The target is a DUF4376 domain-containing protein from Rhizobium.

Target sequence: MTQTFARVADGLVIEVVTLPDGVDIAESYHVDLAETFFSCDATVQQGYAYDGKKFTSPVAPEITMADLVAYAAAKRFAVETGGIFVGGFSISTDRASQSLIIGAYNYVQANPDVTVKFKTAAGFVNLTAAQIMTVANAVGAHVQAAFAAESEIIAKISDGTINAPADIDAASWPANS

Starting antibody Fv, with the heavy chain (HC) and light chain (LC) each numbered sequentially: VH: EVQLVESGGGLIQPGGSLRLSCAASGFTFSSSFMSWVRQAPGKGLEWVSVIADDGTTKYADSVKGRFTISRDNSKNTLYLQMSSLRAEDTAVYYCARVRWTPDNYWGQGTMVTVSS VL: DIQMTQSPFTLSASVGDRVTITCRASQSIGYLVNWYQQKPGKAPKLLIYAAISLQSGVPSRFSGSESGTDFTLTISSLQPEDFATYYCQQLLNFSLTFGQGTKVEIK

The two are predicted to dock like this:
């Protein structure tokens, strides 16, 4: 049978050695070094923590504030671009669609009597200038609500109220439906 | 010619279940938002549920958890599965394609009576 | 959810009168309002779509208007066939709610 010892520095296992049963660790190493070895089971590995009583495996890398901020921005982008329902239609809100609705908005402001053929996921519909302006305002309100939610979440990450991706997912995002 | 024809209404006891159907023709059903709207005798119109073309659904609070809207695009048919029915669910149930454009269509309704 | 507060609930008028029915939205909804006429035993009939646009086949005495969150259905000269109940509906979000209705009675 064998004995397992962990060499510990600053609360961290920096090496693991195996000795035959009955061999004293103090006879195998200088006294100054031998004092840094602690008996452990065979599952202990380099990188484990030691608190003077027990060995624990390293925890997975902790999610940082920067990781949470990036997660919030990605969630905001997904919500921002995830589409909305207006007037019985699905309206795309991807960045290209946002740009096209701005162009249509400007066009109908200059041409208030025009009817616009507007492309939806379900095909083309004829919309009046008033309808185009209403759709554009709904898209703008959705985008603003997505950024407002992100801003609130960033503040909560900073104060520690939000500390996990699940908390970000559960926040009050504007609906995509 | 556009048609929306509801069926499956009738007399049911409280706590019972009933499935309404709405057969659609004359428009592209699969790309349409479809809705159920009800009207209790002598009362106003009440929105019940809606289903989008992608299958996303929403329900009025009064029916949430008891009613399920669904669609079968291969049959051009809208469904409402009603369960745990109450006397307050007594109404004419309309199938509708509700839009803010001229192509807004309604069926003639099917009567559901929930009574002992 | 967006509430549509419709008024009046009941209205009595004579043939030839100008009739005005109002809905107020609980928030800004742009032109996302439909108006319906319903006669007893019948399905609702679309009169006005997108707040101001007259549906094909609807008489020109019917009109819709918008001012902020206030929406108005006007009948410029009431006719005997206009005896009905009128509803507004909002279509901004996915919960397509109605006003309570206005019963127009001819006297």
């Amino acid at each position: 049978m064998t004995q397992t010892f962990a060499r510990v520095a600053d609360g961290l296992v920096i090496e693991v050695v195996t000795l035959p049963d009955g061999v004293d660790i103090a006879e195998s190493y200088h006294v100054d070094l031998a004092e840094t070895f602690f008996s452990c089971d065979a599952t202990v590995q380099q990188g484990y923590a030691y608190d003077g009583k027990k060995f624990t495996s390293p925890v997975a890398p902790e999610i940082t504030m920067a990781d949470l901020v990036a997660y919030a921005a990605a969630k905001r982008f997904a919500v921002e671009t995830g589409g909305i329902f207006v007037g019985g239609f699905s309206i795309s809100t991807d960045r290209a669609s946002q740009s096209l609705i701005i162009g249509a908005y400007n066009y109908v402001q200059a041409n208030p009597d025009v009817t616009v053929k507007f492309k939806t996921a379900a095909g083309f519909v004829n919309l009046t200038a008033a309808q185009i302006m209403t759709v554009a305002n709904a898209v703008g309100a959705h985008v603003q609500a997505a950024f407002a939610a992100e801003s609130e979440i960033i503040a909560k990450i900073s104060d520690g109220t939000i500390n996990a991706p699940a908390d970000i997912d559960a926040a009050s995002w504007p609906a995509n439906s | 010619e556009v048609q929306l024809v509801e069926s499956g209404g009738g007399l049911i006891q409280p706590g019972g279940s009933l499935r309404l159907s709405c057969a659609a023709s004359g428009f592209t059903f699969s790309s349409s938002f479809m809705s159920w709207v009800r009207q209790a005798p002598g009362k106003g119109l009440e929105w019940v549920s809606v289903i989008a073309d992608d299958g996303t659904t929403k329900y009025a609070d009064s029916v949430k958890g008891r009613f399920t809207i669904s669609r079968d695009n291969s049959k051009n048919t809208l469904y409402l599965q009603m369960s745990s029915l109450r006397a307050e669910d007594t109404a004419v149930y309309y199938c509708a394609r509700v839009r803010w454009t001229p192509d807004n269509y309604w069926g003639q309704g099917t009567m559901v009576t929930v009574s002992s | 959810d967006i509430q549509m507060t419709q008024s009046p609930f009941t209205l009595s008028a004579s043939v030839g009168d100008r009739v005005t029915i109002t809905c107020r939205a609980s928030q800004s909804i742009g032109y996302l309002v439909n108006w319906y006429q319903q006669k007893p035993g019948k399905a609702p009939k679309l009169l006005i779509y997108a707040a101001i646009s007259l549906q094909s086949g609807v008489p020109s005495r019917f009109s819709g208007s918008e001012s902020g969150t206030d929406f108005t259905l006007t009948i410029s000269s009431l006719q005997p066939e206009d005896f009905a109940t009128y509803y507004c509906q909002q279509l901004l979000n996915f919960s397509l709610t109605f006003g309570q209705g206005t019963k127009v009675e001819i006297k």

Every structure and every effect on binding here is a computed prediction, not a measurement.

## HC W100V and LC I29K

What do HC W100V and LC I29K together do to binding? It is predicted to suffer badly. In the parent, here the starting design, HC Trp100 in CDR-H3 lies against target Gly87, Phe89, Gln131, Thr134 and Val135, while LC Ile29 only grazes Thr134. The mutant cannot be placed reliably. Valine probably covers too little of that surface, though the new lysine could also be responsible.

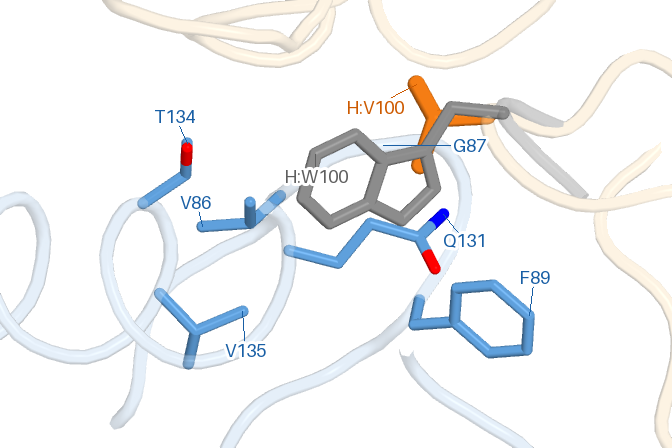
HC W100V on the parent's pose near target Phe89 and Gln131, with the old side chain gray, the new orange and target residues blue. In every panel, a dashed line is a polar contact in that particular model; the text counts only contacts that most of the models share.

## LC L91K

Would LC L91K improve on the parent? No, it is a large predicted step backward. LC Leu91 in CDR-L3 rests on target Gly87, and their backbones share a hydrogen bond. With lysine, no dependable pose emerges, perhaps because a charge is costly so close against the target.

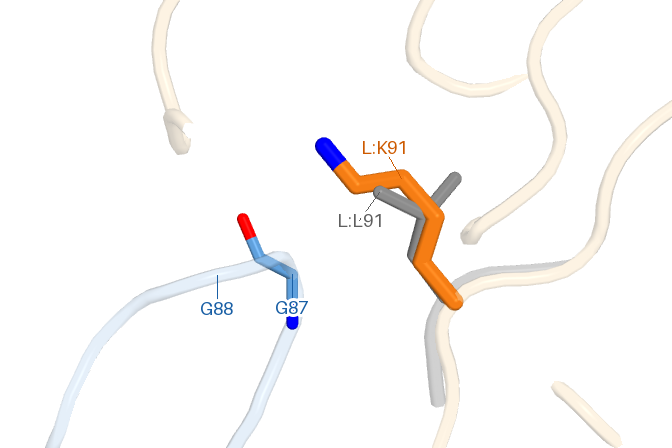
LC L91K on the parent's pose, with target Gly87 and Gly88.

## LC L92W

Which way does LC L92W push predicted binding? Sharply downward. LC Leu92 brushes target Phe85, Val86 and Ala138. Tryptophan settles against Ala138, while HC Asp53 loses its hydrogen bond to target Ser90. The bulky ring may nudge the antibody out of position.

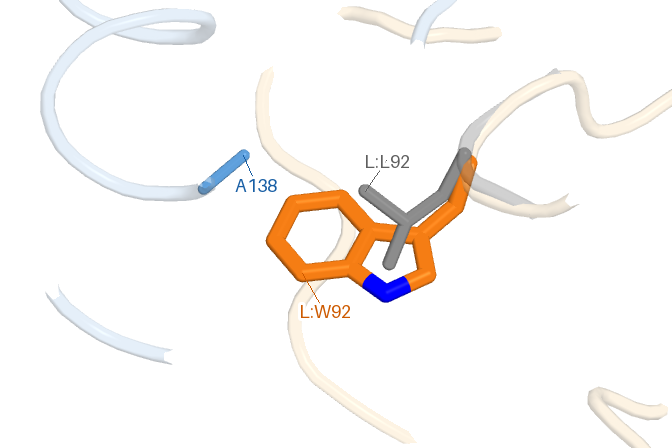
LC L92W with target Ala138.

## LC L91N

How should we expect LC L91N to shift affinity? Steeply down. Asparagine is uncharged and near leucine in size, yet it too leaves the pose uncertain. Taken with lysine, this suggests that the backbone bond to target Gly87 needs a nonpolar side chain alongside it.

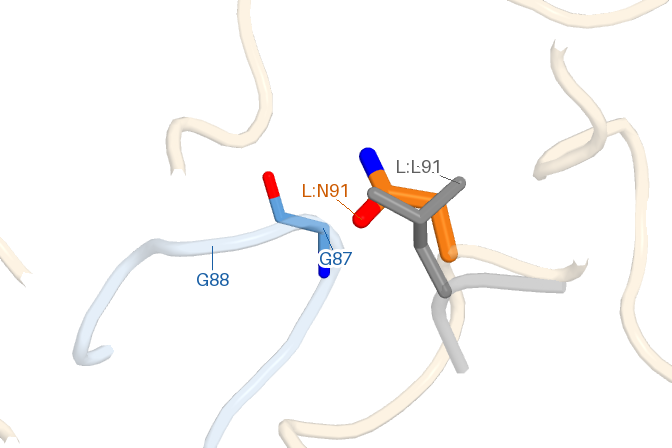
LC L91N on the parent's pose, with target Gly87 and Gly88.

## LC Y49H

What is the effect of LC Y49H? Modelled binding suffers greatly. LC Tyr49, a framework residue, only skims target Gln131, yet histidine gives no credible pose. So faint a contact does not explain the loss.

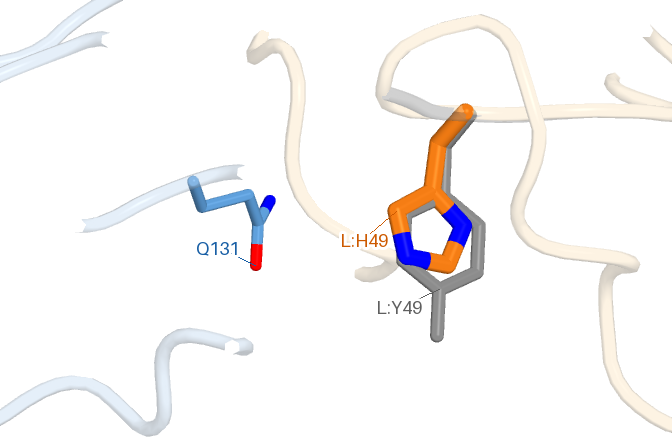
LC Y49H on the parent's pose, with target Gln131.

## HC S32N and LC F94E

Do HC S32N and LC F94E improve on the parent? Yes, the prediction improves, and this mutant becomes the parent. LC Glu94 keeps the phenylalanine's contact with target Phe85 and adds a hydrogen bond to Ser177. LC Leu96 now meets Phe85, while HC Ala52 and Thr56 leave it and HC Asp53 loses its bond to Ser90.

Glutamate plausibly suits a spot between an aromatic ring and a hydroxyl group. HC position 32 makes no lasting target contact either way, but we cannot divide the credit between the swaps.

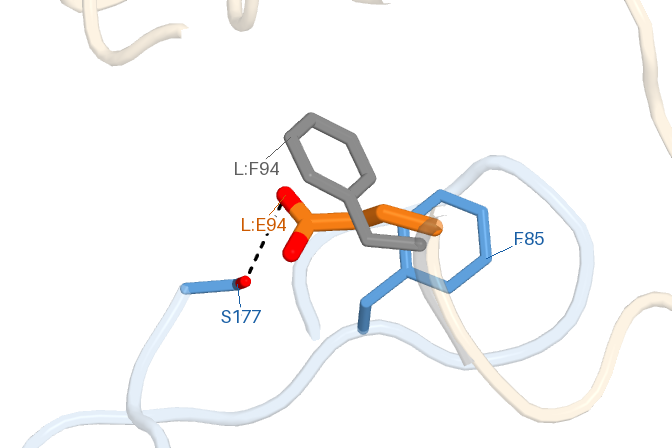
LC F94E with target Phe85 and Ser177.

## LC N93T

Where does LC N93T move binding? Upward in the prediction, so the swap is carried forward. Asparagine and threonine both barely reach target Phe85, leaving the gain unexplained by contacts. Branched threonine might help shape CDR-L3.

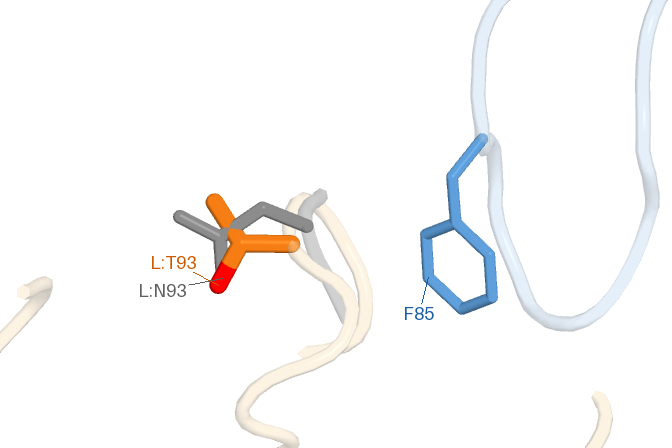
LC N93T with target Phe85.

## HC W100F and LC E94F

Should affinity rise or fall with HC W100F and LC E94F? It is expected to fall a long way. HC Phe100 keeps the backbone hydrogen bonds to target Gly87 and Gln131 but trades Thr134 for Leu127. LC Phe94 touches target Phe85 and Ser177 without the hydrogen bond, and HC Asp53 regains its bond to Ser90. Either the smaller ring or the missing glutamate could be at fault.

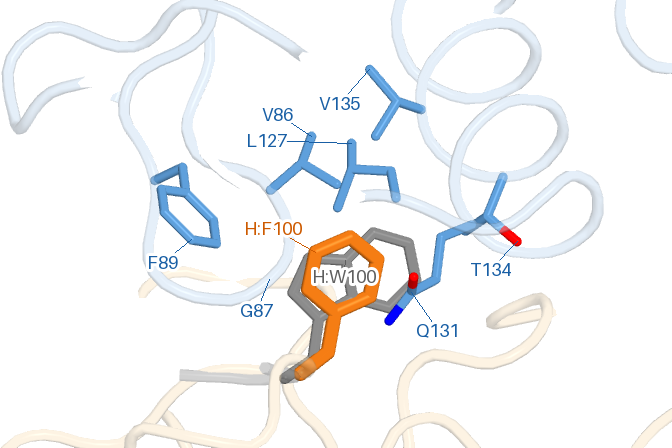
HC W100F with target Phe89, Leu127, Gln131 and Thr134.

## HC D54S

What does HC D54S do to binding? It is predicted to stay much the same, so the parent stands. Neither residue at this CDR-H2 position holds a contact with the target, which may be why the charge is dispensable.

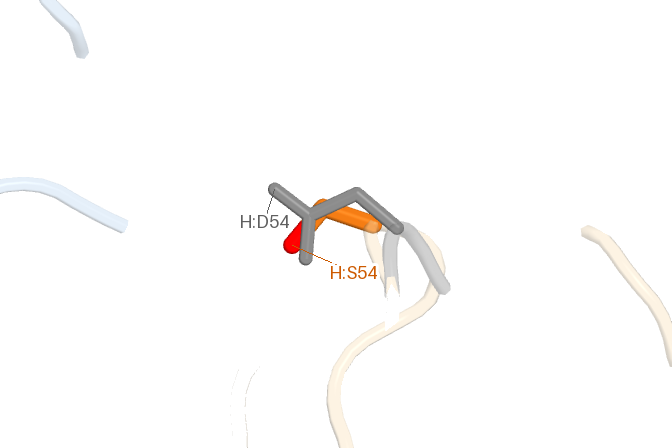
HC D54S, with no target residue near enough to draw.

## HC S31R

Is HC S31R predicted to beat the parent? No, they are roughly equal, and serine stays. HC Ser31 in CDR-H1 touches target Ala122. Arginine also reaches Ala121 and hydrogen-bonds to its backbone, while HC Phe33 picks up target Gly88. The cost of pinning down a flexible side chain may cancel those gains.

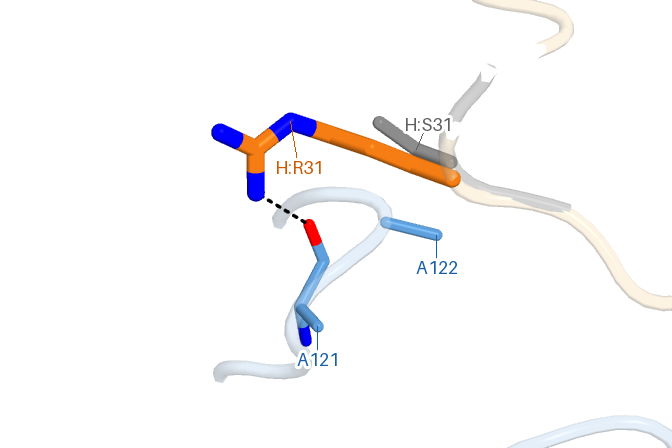
HC S31R with target Ala121 and Ala122.

## HC W100L

In which direction does HC W100L push binding? Far downward, by prediction. Leucine retains both backbone hydrogen bonds and still meets target Gly87, Phe89 and Gln131, but it loses Thr134 and Val135. This swap stands alone, so it is our best evidence that tryptophan's broad reach onto the target helix matters.

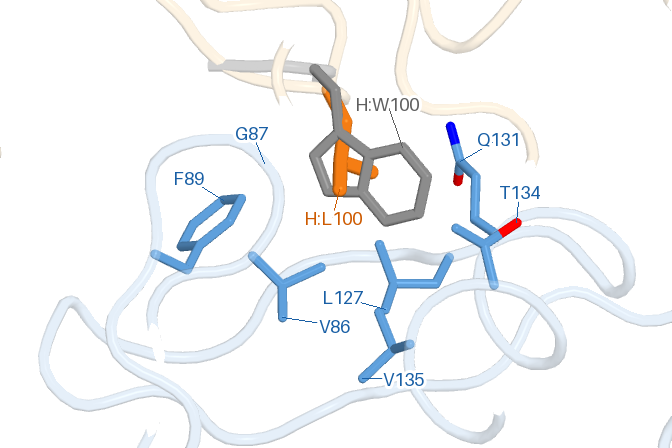
HC W100L with target Phe89, Gln131, Thr134 and Val135.

## LC L32F and LC L91G

What shift in affinity would you predict for LC L32F with LC L91G? A large drop is computed. LC Leu32 in CDR-L1 sits against target Val86 and Thr134, and LC Leu91 against Gly87, but the mutant finds no reliable pose. Phenylalanine may crowd the site, or glycine may loosen CDR-L3.

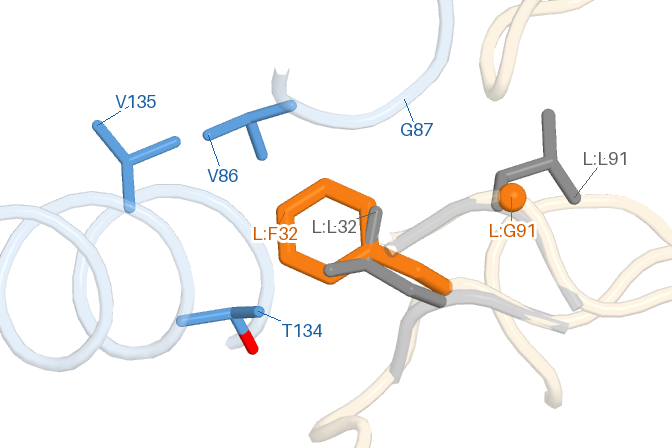
LC L32F and L91G on the parent's pose, with target Val86, Gly87 and Thr134.

## HC S31F and LC L32V

How do HC S31F and LC L32V affect binding? It suffers in the prediction. HC Phe31 touches target Ala122, just as serine does. LC Val32 keeps target Val86 but loses Thr134, and HC Trp100 gains Val86. An exposed ring or an awkwardly branched valine could account for the decline.

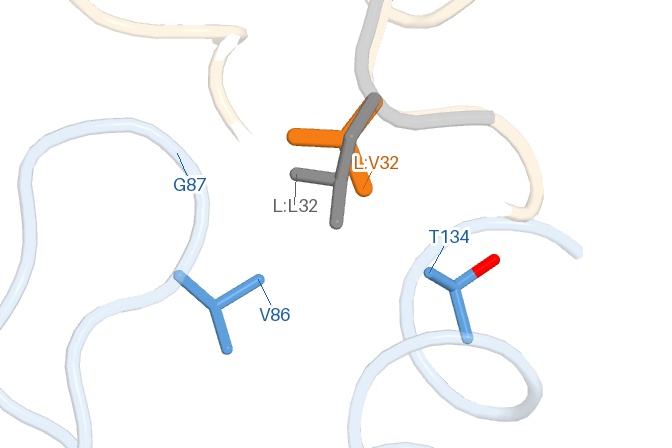
LC L32V with target Val86, Gly87 and Thr134.

## LC L32A

Does LC L32A improve on the parent? Yes, it is a predicted improvement and becomes the new parent. Alanine gives up target Val86 and only grazes Thr134, while HC Trp100 gains Val86 and HC Phe33 gains Gly88. A small side chain may let the heavy chain seat better. Each of those new contacts also appears in an earlier mutant that brings no gain, however, so neither is a full explanation.

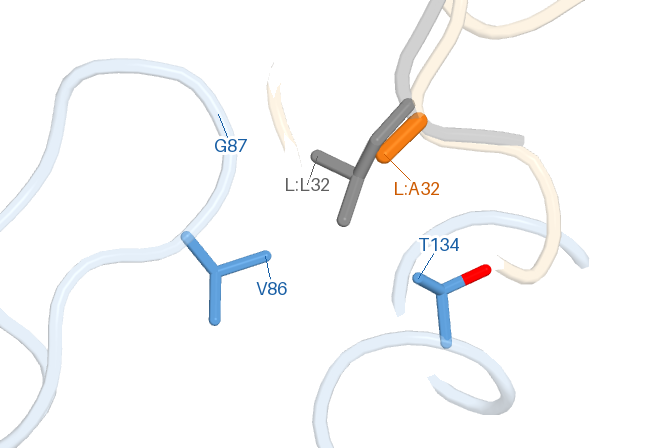
LC L32A with target Val86, Gly87 and Thr134.

## LC Y31F

Which way does LC Y31F move computed binding? Essentially nowhere, and tyrosine is kept. Both rings rest on target Ala130, and the hydrogen bond to Thr134 comes from the antibody's backbone, so the hydroxyl seems unnecessary.

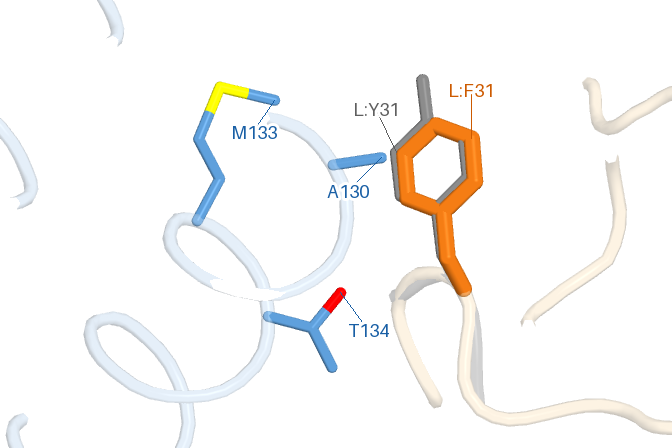
LC Y31F with target Ala130, Met133 and Thr134.

## HC K58R and HC R99Q

What should happen to affinity with HC K58R and HC R99Q? Little change is predicted, and neither swap is kept. HC position 58 still only brushes target Ala175. HC Gln99 lies against target Phe89 as arginine does, suggesting that a slender side chain serves here even without a charge.

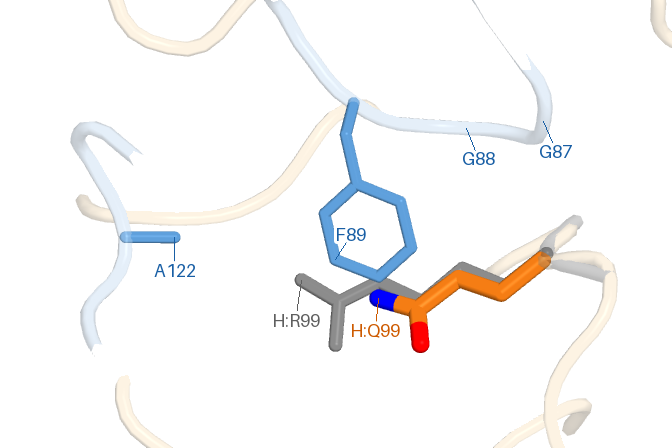
HC R99Q with target Gly88, Phe89 and Ala122.

## HC R99W

What is the effect of HC R99W? Predicted binding suffers heavily. Tryptophan keeps target Phe89 and adds Ala122 and Val125, so lost contacts are not the explanation. Its rigid bulk may disturb CDR-H3 right beside HC Trp100.

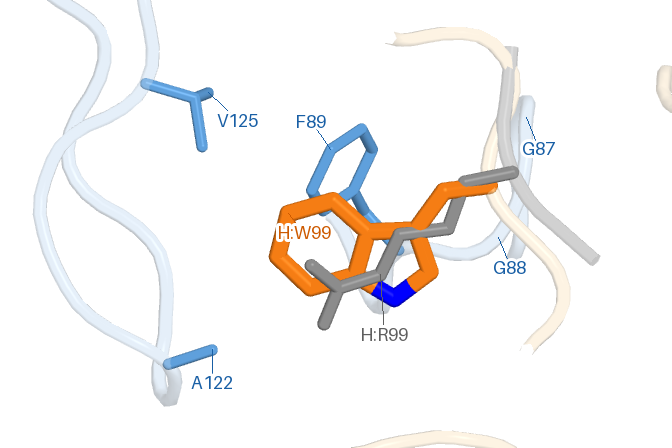
HC R99W with target Phe89, Ala122 and Val125.

## What the target wants

The best design carries HC S32N with LC L32A, N93T and F94E. It is predicted to bind far better than the start, with a confidently modelled interface.

Its sequence: VH: EVQLVESGGGLIQPGGSLRLSCAASGFTFSSNFMSWVRQAPGKGLEWVSVIADDGTTKYADSVKGRFTISRDNSKNTLYLQMSSLRAEDTAVYYCARVRWTPDNYWGQGTMVTVSS VL: DIQMTQSPFTLSASVGDRVTITCRASQSIGYAVNWYQQKPGKAPKLLIYAAISLQSGVPSRFSGSESGTDFTLTISSLQPEDFATYYCQQLLTESLTFGQGTKVEIK

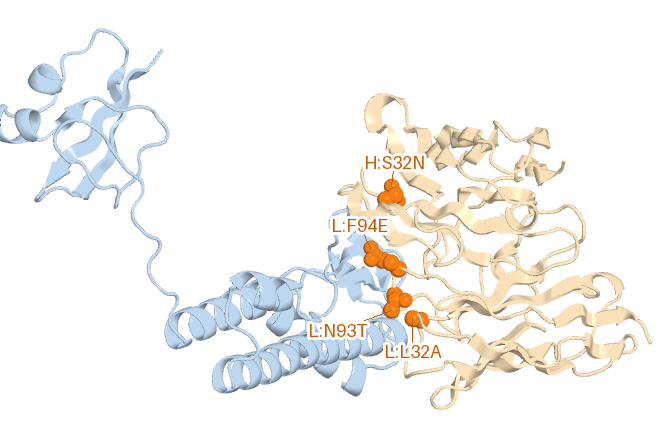
The final complex, with the target pale blue, the antibody pale orange and side chains that differ from the start as orange spheres.

The predictions favor a binder that grips the target's turn at Gly87 through backbone hydrogen bonds from HC Trp100 and LC Leu91. HC position 100 wants tryptophan, spanning target Phe89 and the helix from Gln131 to Val135, and LC position 91 wants its nonpolar leucine. Around them, HC Phe33, untested here, covers target Phe85 and Gly88 to Ser90, while either tyrosine or phenylalanine at LC position 31 meets Ala130.

They also favor small alanine at LC position 32, threonine at LC position 93 and a slender side chain at HC position 99. LC Glu94, reaching target Ser177, looks useful, though its benefit is never isolated from that of HC Asn32.

They argue against shrinking HC Trp100, making LC position 91 polar, replacing LC Tyr49 with histidine, or putting tryptophan at LC position 92 or HC position 99. On this surface, extra contacts alone do not bring better predicted binding.